# A nanobody against DNA polymerase III subunit chi

The target, subunit chi from Comamonadaceae: MTEVAFHFNVPDRLAYTCRLVRKAYAAGGRTVVVAPAAQLHALDGALWTFSALDFIPHCLASASADTVARTPVVLSTDALTALPPGQAPAQILVHLGDAVPQGFEQYQRLIELVGTAEDDRAHARQRWRHYAERGYQIKRHDVAAKE

The starting nanobody (VHH): QVQLQESGGGLVQAGGSLRLSCAASGGTSSIKFMAWFRQAPGKAREFAAGIAWRGGFTDYEDSVKGRFTISRDNAKNTMYLQMNSLKPEDTAVYYCAALKKPGFRSWLAAESYDYWGKGTQVTVSS

Folding the sequences together gives this model.
Amino acid sequence: MTEVAFHFNVPDRLAYTCRLVRKAYAAGGRTVVVAPAAQLHALDGALWTFSALDFIPHCLASASADTVARTPVVLSTDALTALPPGQAPAQILVHLGDAVPQGFEQYQRLIELVGTAEDDRAHARQRWRHYAERGYQIKRHDVAAKE
Amino acid sequence: QVQLQESGGGLVQAGGSLRLSCAASGGTSSIKFMAWFRQAPGKAREFAAGIAWRGGFTDYEDSVKGRFTISRDNAKNTMYLQMNSLKPEDTAVYYCAALKKPGFRSWLAAESYDYWGKGTQVTVSS
């Protein structure tokens, strides 16, 4: 059953995503990041430049099937169709969208990112309710409280 | 500006080995990834092998996996391609390429690379 975690009070979701992806990639995991189309462009640029020393191999899900198969980090607007059929599943789904990502059940971990704006919080409460009503155990991470 | 110089090409019999070198100079601190592309007569230039300039990521085309090994020596700003068990179909001009920021294109696309060497000919006779 997919592990669901909410990371909330995130002041800069793009920067935070880069750190999450770096950590997941360093651990050897394959990651899909789902975000609205406008944010995918910004995220692509940020992943290339957020660290002067790191190379984080990534591509858009719209790339050729061969490219996606060889890429540990895939950026998509849609969790269900991010990976071509027959490929090994990704372990981690990082989500920046508003609605429950259709197909999240295929991933081992779902990380929901919640910004500080009220609209983000309102959409996140609806996603939380969706998971809670279906029996998922939800881990909470308050980014402002830092461990 | 980054400048790339290949060496190590030549004529070799099938089953033989060659080691290509690519020396990088200029503003090399901005390089994220380096690769070998090859272009056989009458064909498009194709990715053969690539290496992250830092970290451990490498990638190979299926046709060269297990026969080619890419490596780097950052102290010398040099990338190497050890080519073993060479076949006539490996005959091509081999180009060194350096990538700073590919955008939406991947490291597999030639259009992602900012700097290119002039190429070195590898010819594998039967």

The site combined a target loop carrying L53, F55 and P57, a helix bearing W48 and T49, and a second helix bearing T67 and R70. In the starting model, binder F33, A52, F57 and W107 gathered around target F55. CDR3 reached both helices, while binder D59 and E61 formed salt bridges with target R70.

Numbering runs sequentially along each chain and follows no antibody scheme. All structures and outcomes here were computed from models of the interface, not measured. Each candidate was built on the current lead, initially the starting nanobody, and compared with it.

## The loops facing target W48 and R70

K32N (written K32->N from here on) came with P102->F, and the pair gave a large predicted loss. Binder K32 in CDR1 had hydrogen-bonded to the backbone of target W48 and S51, and P102 in CDR3 had rested against W48. Asparagine may have been too short or phenylalanine too bulky, but no reliable pose emerged to show it.

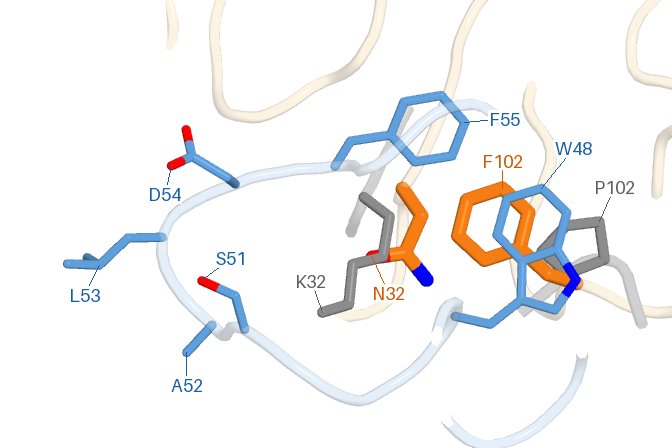
Binder K32->N + P102->F near target W48, S51 and F55, with old side chains gray, new ones orange and target residues blue. The close-ups each come from a single predicted structure, whose polar contacts are dashed; the description keeps to bonds found in a majority of the models.

With D59->E + L108->H, the modelled interface deteriorated sharply. Binder D59 in CDR2 had paired with target R70, and L108 in CDR3 had lain against target T67 and R70. The variant could not be placed confidently. Since glutamate keeps the charge, its extra length or histidine's polarity may have been responsible.

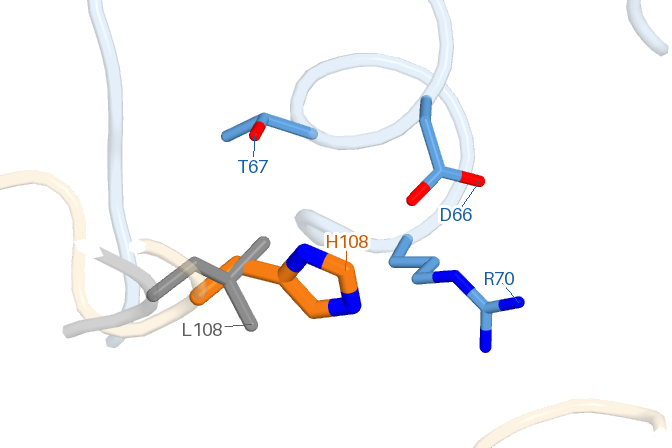
Binder L108->H beside target D66, T67 and R70.

S106->R + L108->A was computed to be strongly unfavorable. Binder S106 in CDR3 had only grazed target T67. Arginine there would bring positive charge near target R70, while alanine would remove most of the leucine's packing surface. Both explanations were inferences, as the pose was uncertain.

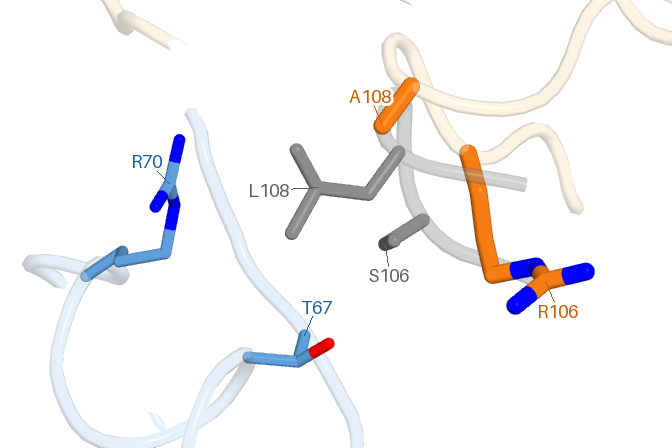
Binder S106->R + L108->A beside target T67 and R70.

The modelled interaction got much weaker with S106->H + W107->P. Binder W107 had covered target F55, P57 and T71. Proline offers no aromatic face and restricts the backbone, which might explain the lack of a dependable pose, although the histidine's share could not be separated.

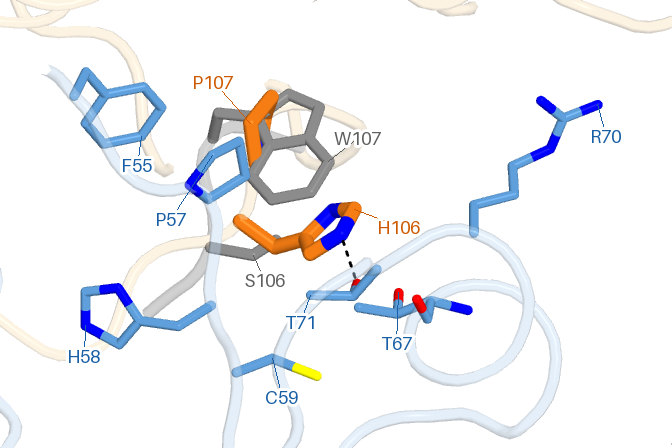
Binder S106->H + W107->P near target F55, P57, T67 and T71.

K32->N + S106->E brought a predicted loss, milder than those before it. The candidate gave up the lysine that had bonded to the target backbone and added an acid near target T67. With its placement unresolved, neither edit could be singled out.

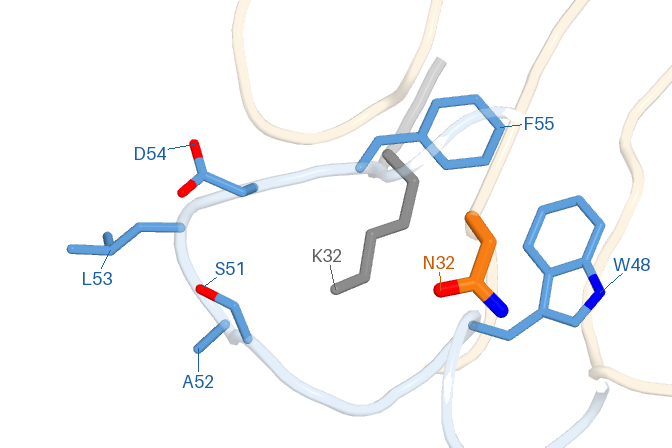
Binder K32->N near target W48, S51 and F55.

For D59->K + G103->L, the predicted loss was large. Lysine put a like charge where the binder had paired with target R70. Binder G103 in CDR3 had hydrogen-bonded through its backbone to target W48, a close approach that leucine could obstruct. No trustworthy pose was available to test either idea.

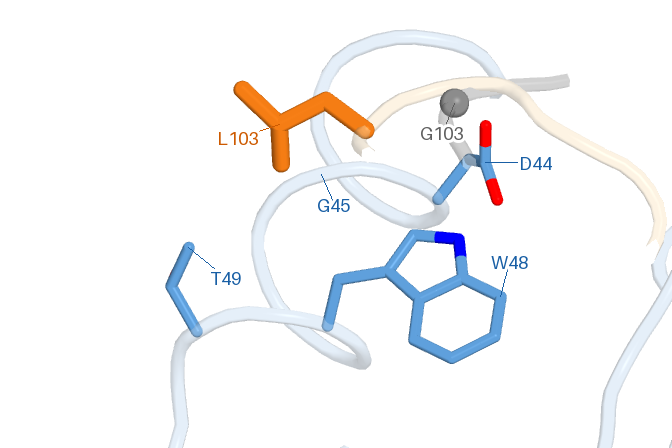
Binder G103->L beside target D44, G45, W48 and T49.

P102->F + L108->K made the modelled interface much worse. The binding geometry was uncertain, but the large ring may have fitted poorly beside target W48, and lysine replaced a nonpolar contact with a positive charge next to target R70. The starting nanobody remained the current lead.

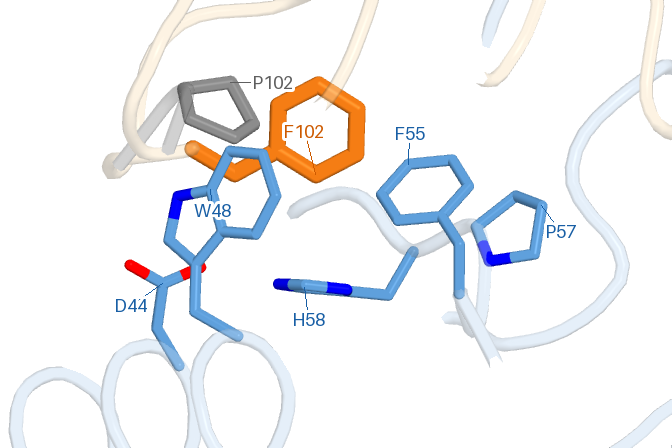
Binder P102->F near target W48, F55 and H58.

## The surface around target F55 and P57

With F104->G + W107->F, the modelled interface improved, and this candidate became the current lead. Binder F104 had packed against target H41, D44 and L60 and made a backbone hydrogen bond to D44, whereas glycine merely brushed target D44 and W48. The smaller ring at binder position 107 kept target F55 and P57 but let go of T71.

Contacts shifted elsewhere too. Binder K32 gained target F55, and binder F57 moved from F55 onto target Y25 and P72. Binder A52 and P102 lost their packing on target F55 and W48, respectively. A slimmer, more flexible CDR3 may have let the nanobody settle differently, though neither edit was tested alone.

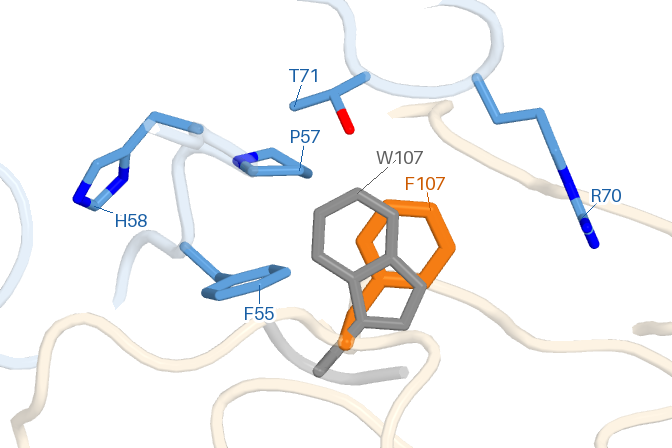
Binder W107->F near target F55, P57 and T71.

D59->Y + L99->M was computed to be highly unfavorable. In the current lead, binder D59 both packed and paired with target R70, while L99 in CDR3 touched target W48. Tyrosine could not keep the salt bridge, and methionine is more flexible than leucine. Either might have mattered, but the variant found no convincing pose.

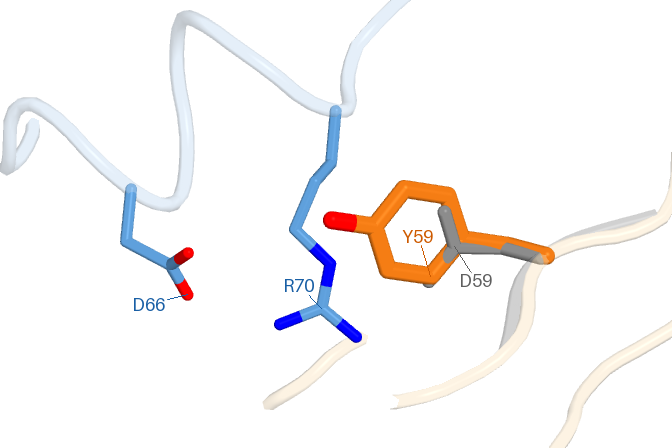
Binder D59->Y near target D66 and R70, with the variant laid onto the earlier design's pose.

A large predicted loss followed F57->L + G103->A. Binder F57 in CDR2 had spanned target Y25, P57 and P72, a set of rings well suited to an aromatic partner. Leucine may have covered them less well, and alanine may have disturbed the backbone bond to target W48. The new contacts could not be read reliably.

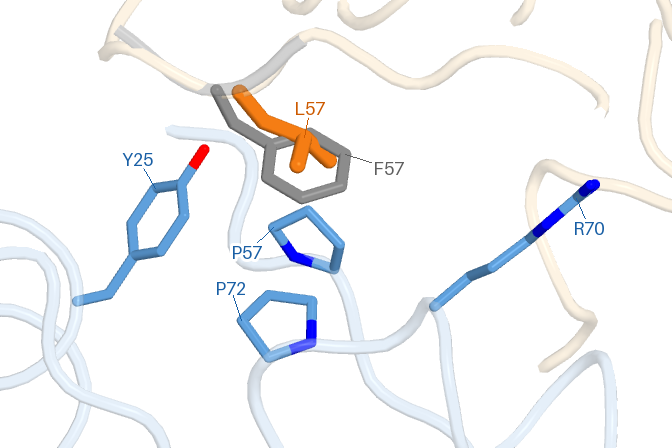
Binder F57->L among target Y25, P57 and P72.

## CDR3 between target W48 and T71

P102->I + S106->H made the modelled interaction stronger, and both edits were carried forward. Where serine had hardly reached target T67, binder H106 packed against it and hydrogen-bonded to target T71. A polar ring suits threonines, which offer both a methyl and a hydroxyl.

Binder I102 held no consistent contact, whereas proline had touched target T49, and binder K32 and L99 lost their contacts with target W48. The histidine thus looked the likelier source of the gain, but this pair did not isolate it.

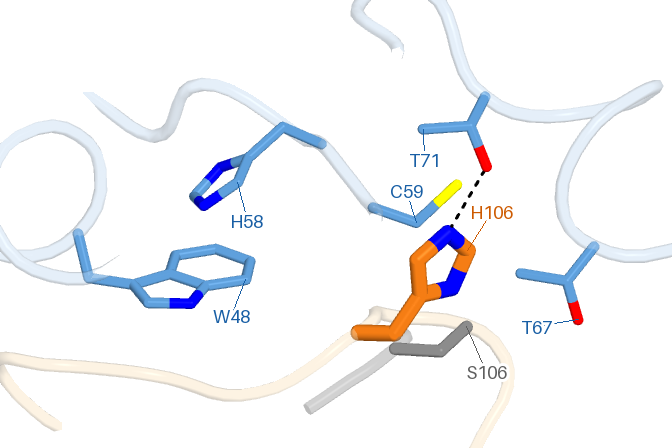
Binder S106->H near target H58, T67 and T71.

The modelled interface deteriorated greatly with G103->W + L108->V. Binder G103 now only skimmed target W48, yet that did not necessarily leave room for tryptophan. Valine also shortened the side chain lying on target T67 and R70. The pose was too uncertain to distinguish crowding from lost packing.

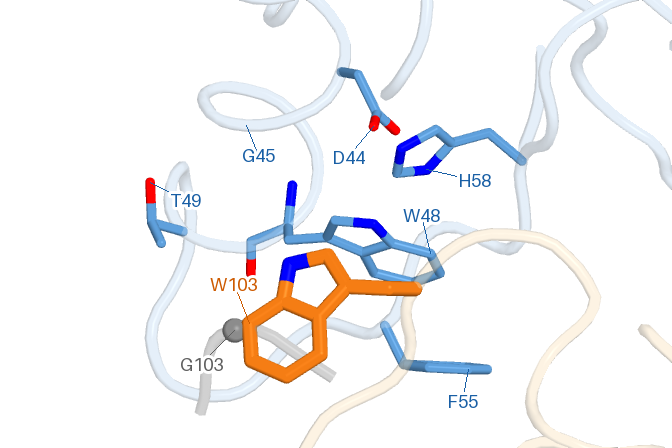
Binder G103->W near target G45, W48 and T49, with the variant laid onto the earlier design's pose.

H106->S + F107->W, which restored two starting residues, produced a large predicted loss. Serine gave up the histidine's contacts with target T67 and T71, although tryptophan reached T71 again. Binder F57 moved back from target Y25 and P72 to F55, and binder D59 lost its packing on target R70. Renewed contacts from binder K32 and I102 to target W48 did not compensate. The reversal suggested that ring size at position 107 influenced how CDR2 sat.

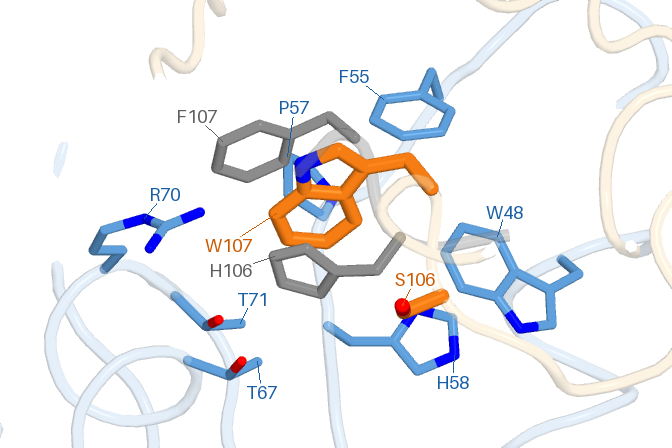
Binder H106->S + F107->W near target F55, P57, T67 and T71.

## The target's L53–F55 loop and its flanks

S29->L + L99->I was computed to be favorable and became the current lead. Binder position 29 in CDR1 made only glancing contact with target L53 before and after, and isoleucine at 99 lay against target F55 just as leucine had. The contacts did not explain this gain.

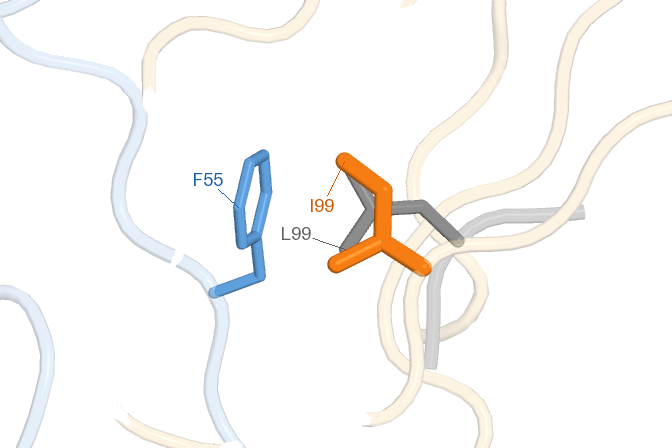
Binder L99->I beside target F55.

With I102->P + H106->S, the modelled interaction became far weaker. Binder I102 had by now settled against target T49, and proline kept that contact while adding W48. The backbone hydrogen bond to target W48 passed from binder G104 to G103. Serine again surrendered the packing on target T67 and the bond to T71, supporting a role for the histidine without proving it.

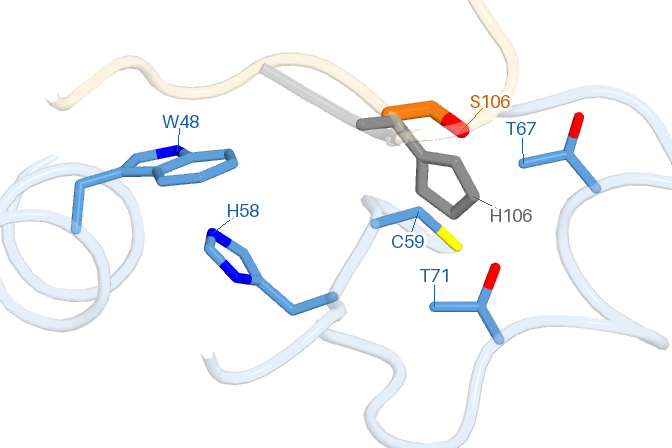
Binder H106->S near target H58, T67 and T71.

F33->I + G103->A led to a steep predicted loss. Binder F33 in CDR1 had packed against target F55, and isoleucine could not reproduce a contact between two rings. Alanine added a methyl near target W48 and T49, where the loop may have needed glycine's small size or backbone freedom. No secure pose was obtained.

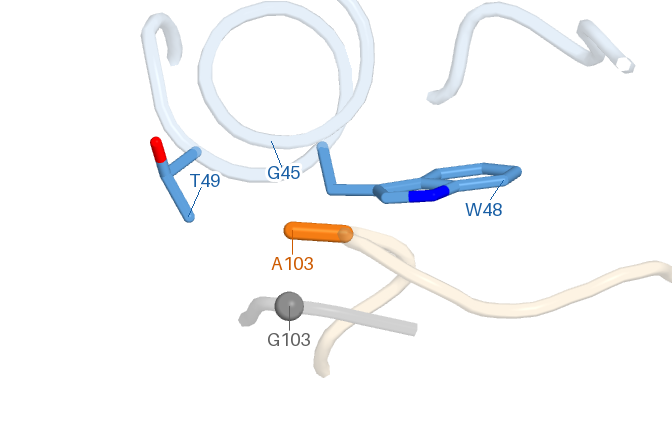
Binder G103->A near target G45, W48 and T49, with the variant laid onto the earlier design's pose.

F33->K + D59->N was computed to be very unfavorable. Lysine put a charge beside the nonpolar target F55, and asparagine removed one that had paired with target R70. Both were plausible costs, though the complex could not be modelled with confidence.

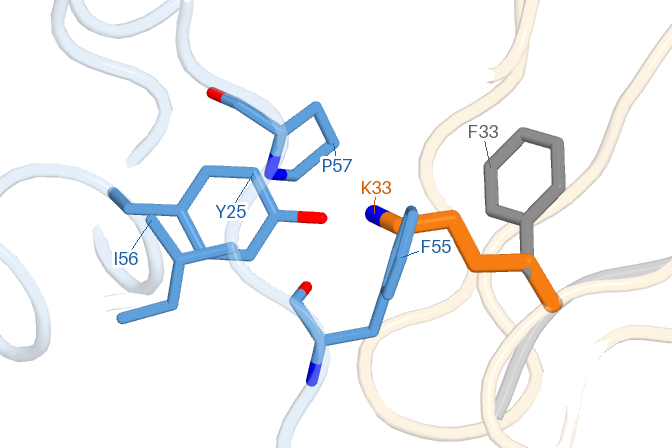
Binder F33->K near target Y25, F55 and P57, with the variant laid onto the earlier design's pose.

## The whole interface

The best design overall: QVQLQESGGGLVQAGGSLRLSCAASGGTLSIKFMAWFRQAPGKAREFAAGIAWRGGFTDYEDSVKGRFTISRDNAKNTMYLQMNSLKPEDTAVYYCAAIKKIGGRHFLAAESYDYWGKGTQVTVSS

It carried S29->L + L99->I + P102->I + F104->G + S106->H + W107->F. Its interface was confidently modelled, and the predicted gain over the start was large.

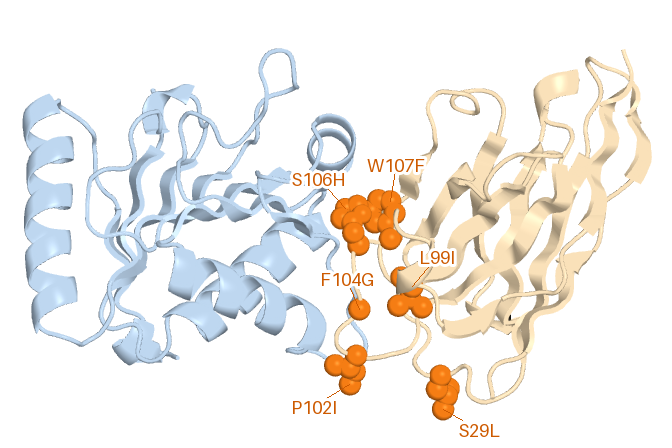
The final complex, with the target pale blue, the binder pale orange and side chains that differ from the start as orange spheres.

The predictions favor a binder that surrounds target F55 with nonpolar surface, supplied here by F33, I99, F107 and the long side chain of K32. They favor an aromatic ring at binder position 57 against target Y25, P57 and P72. Near the second helix, the preferred arrangement has acids at binder 59 and 61 facing target R70, leucine at 108 across target T67 and R70, and histidine at 106 reaching target T67 and T71. Beside target W48 and T49, it has binder I102 followed by two glycines, with the backbone supplying a hydrogen bond.

The models argue against adding a side chain at binder 103, replacing D59 or L108, removing the rings at 33, 57 or 107, or bringing positive charge toward target R70. Because every candidate carried two edits, these preferences are best supported where different pairs agreed, as at binder positions 59, 103 and 108.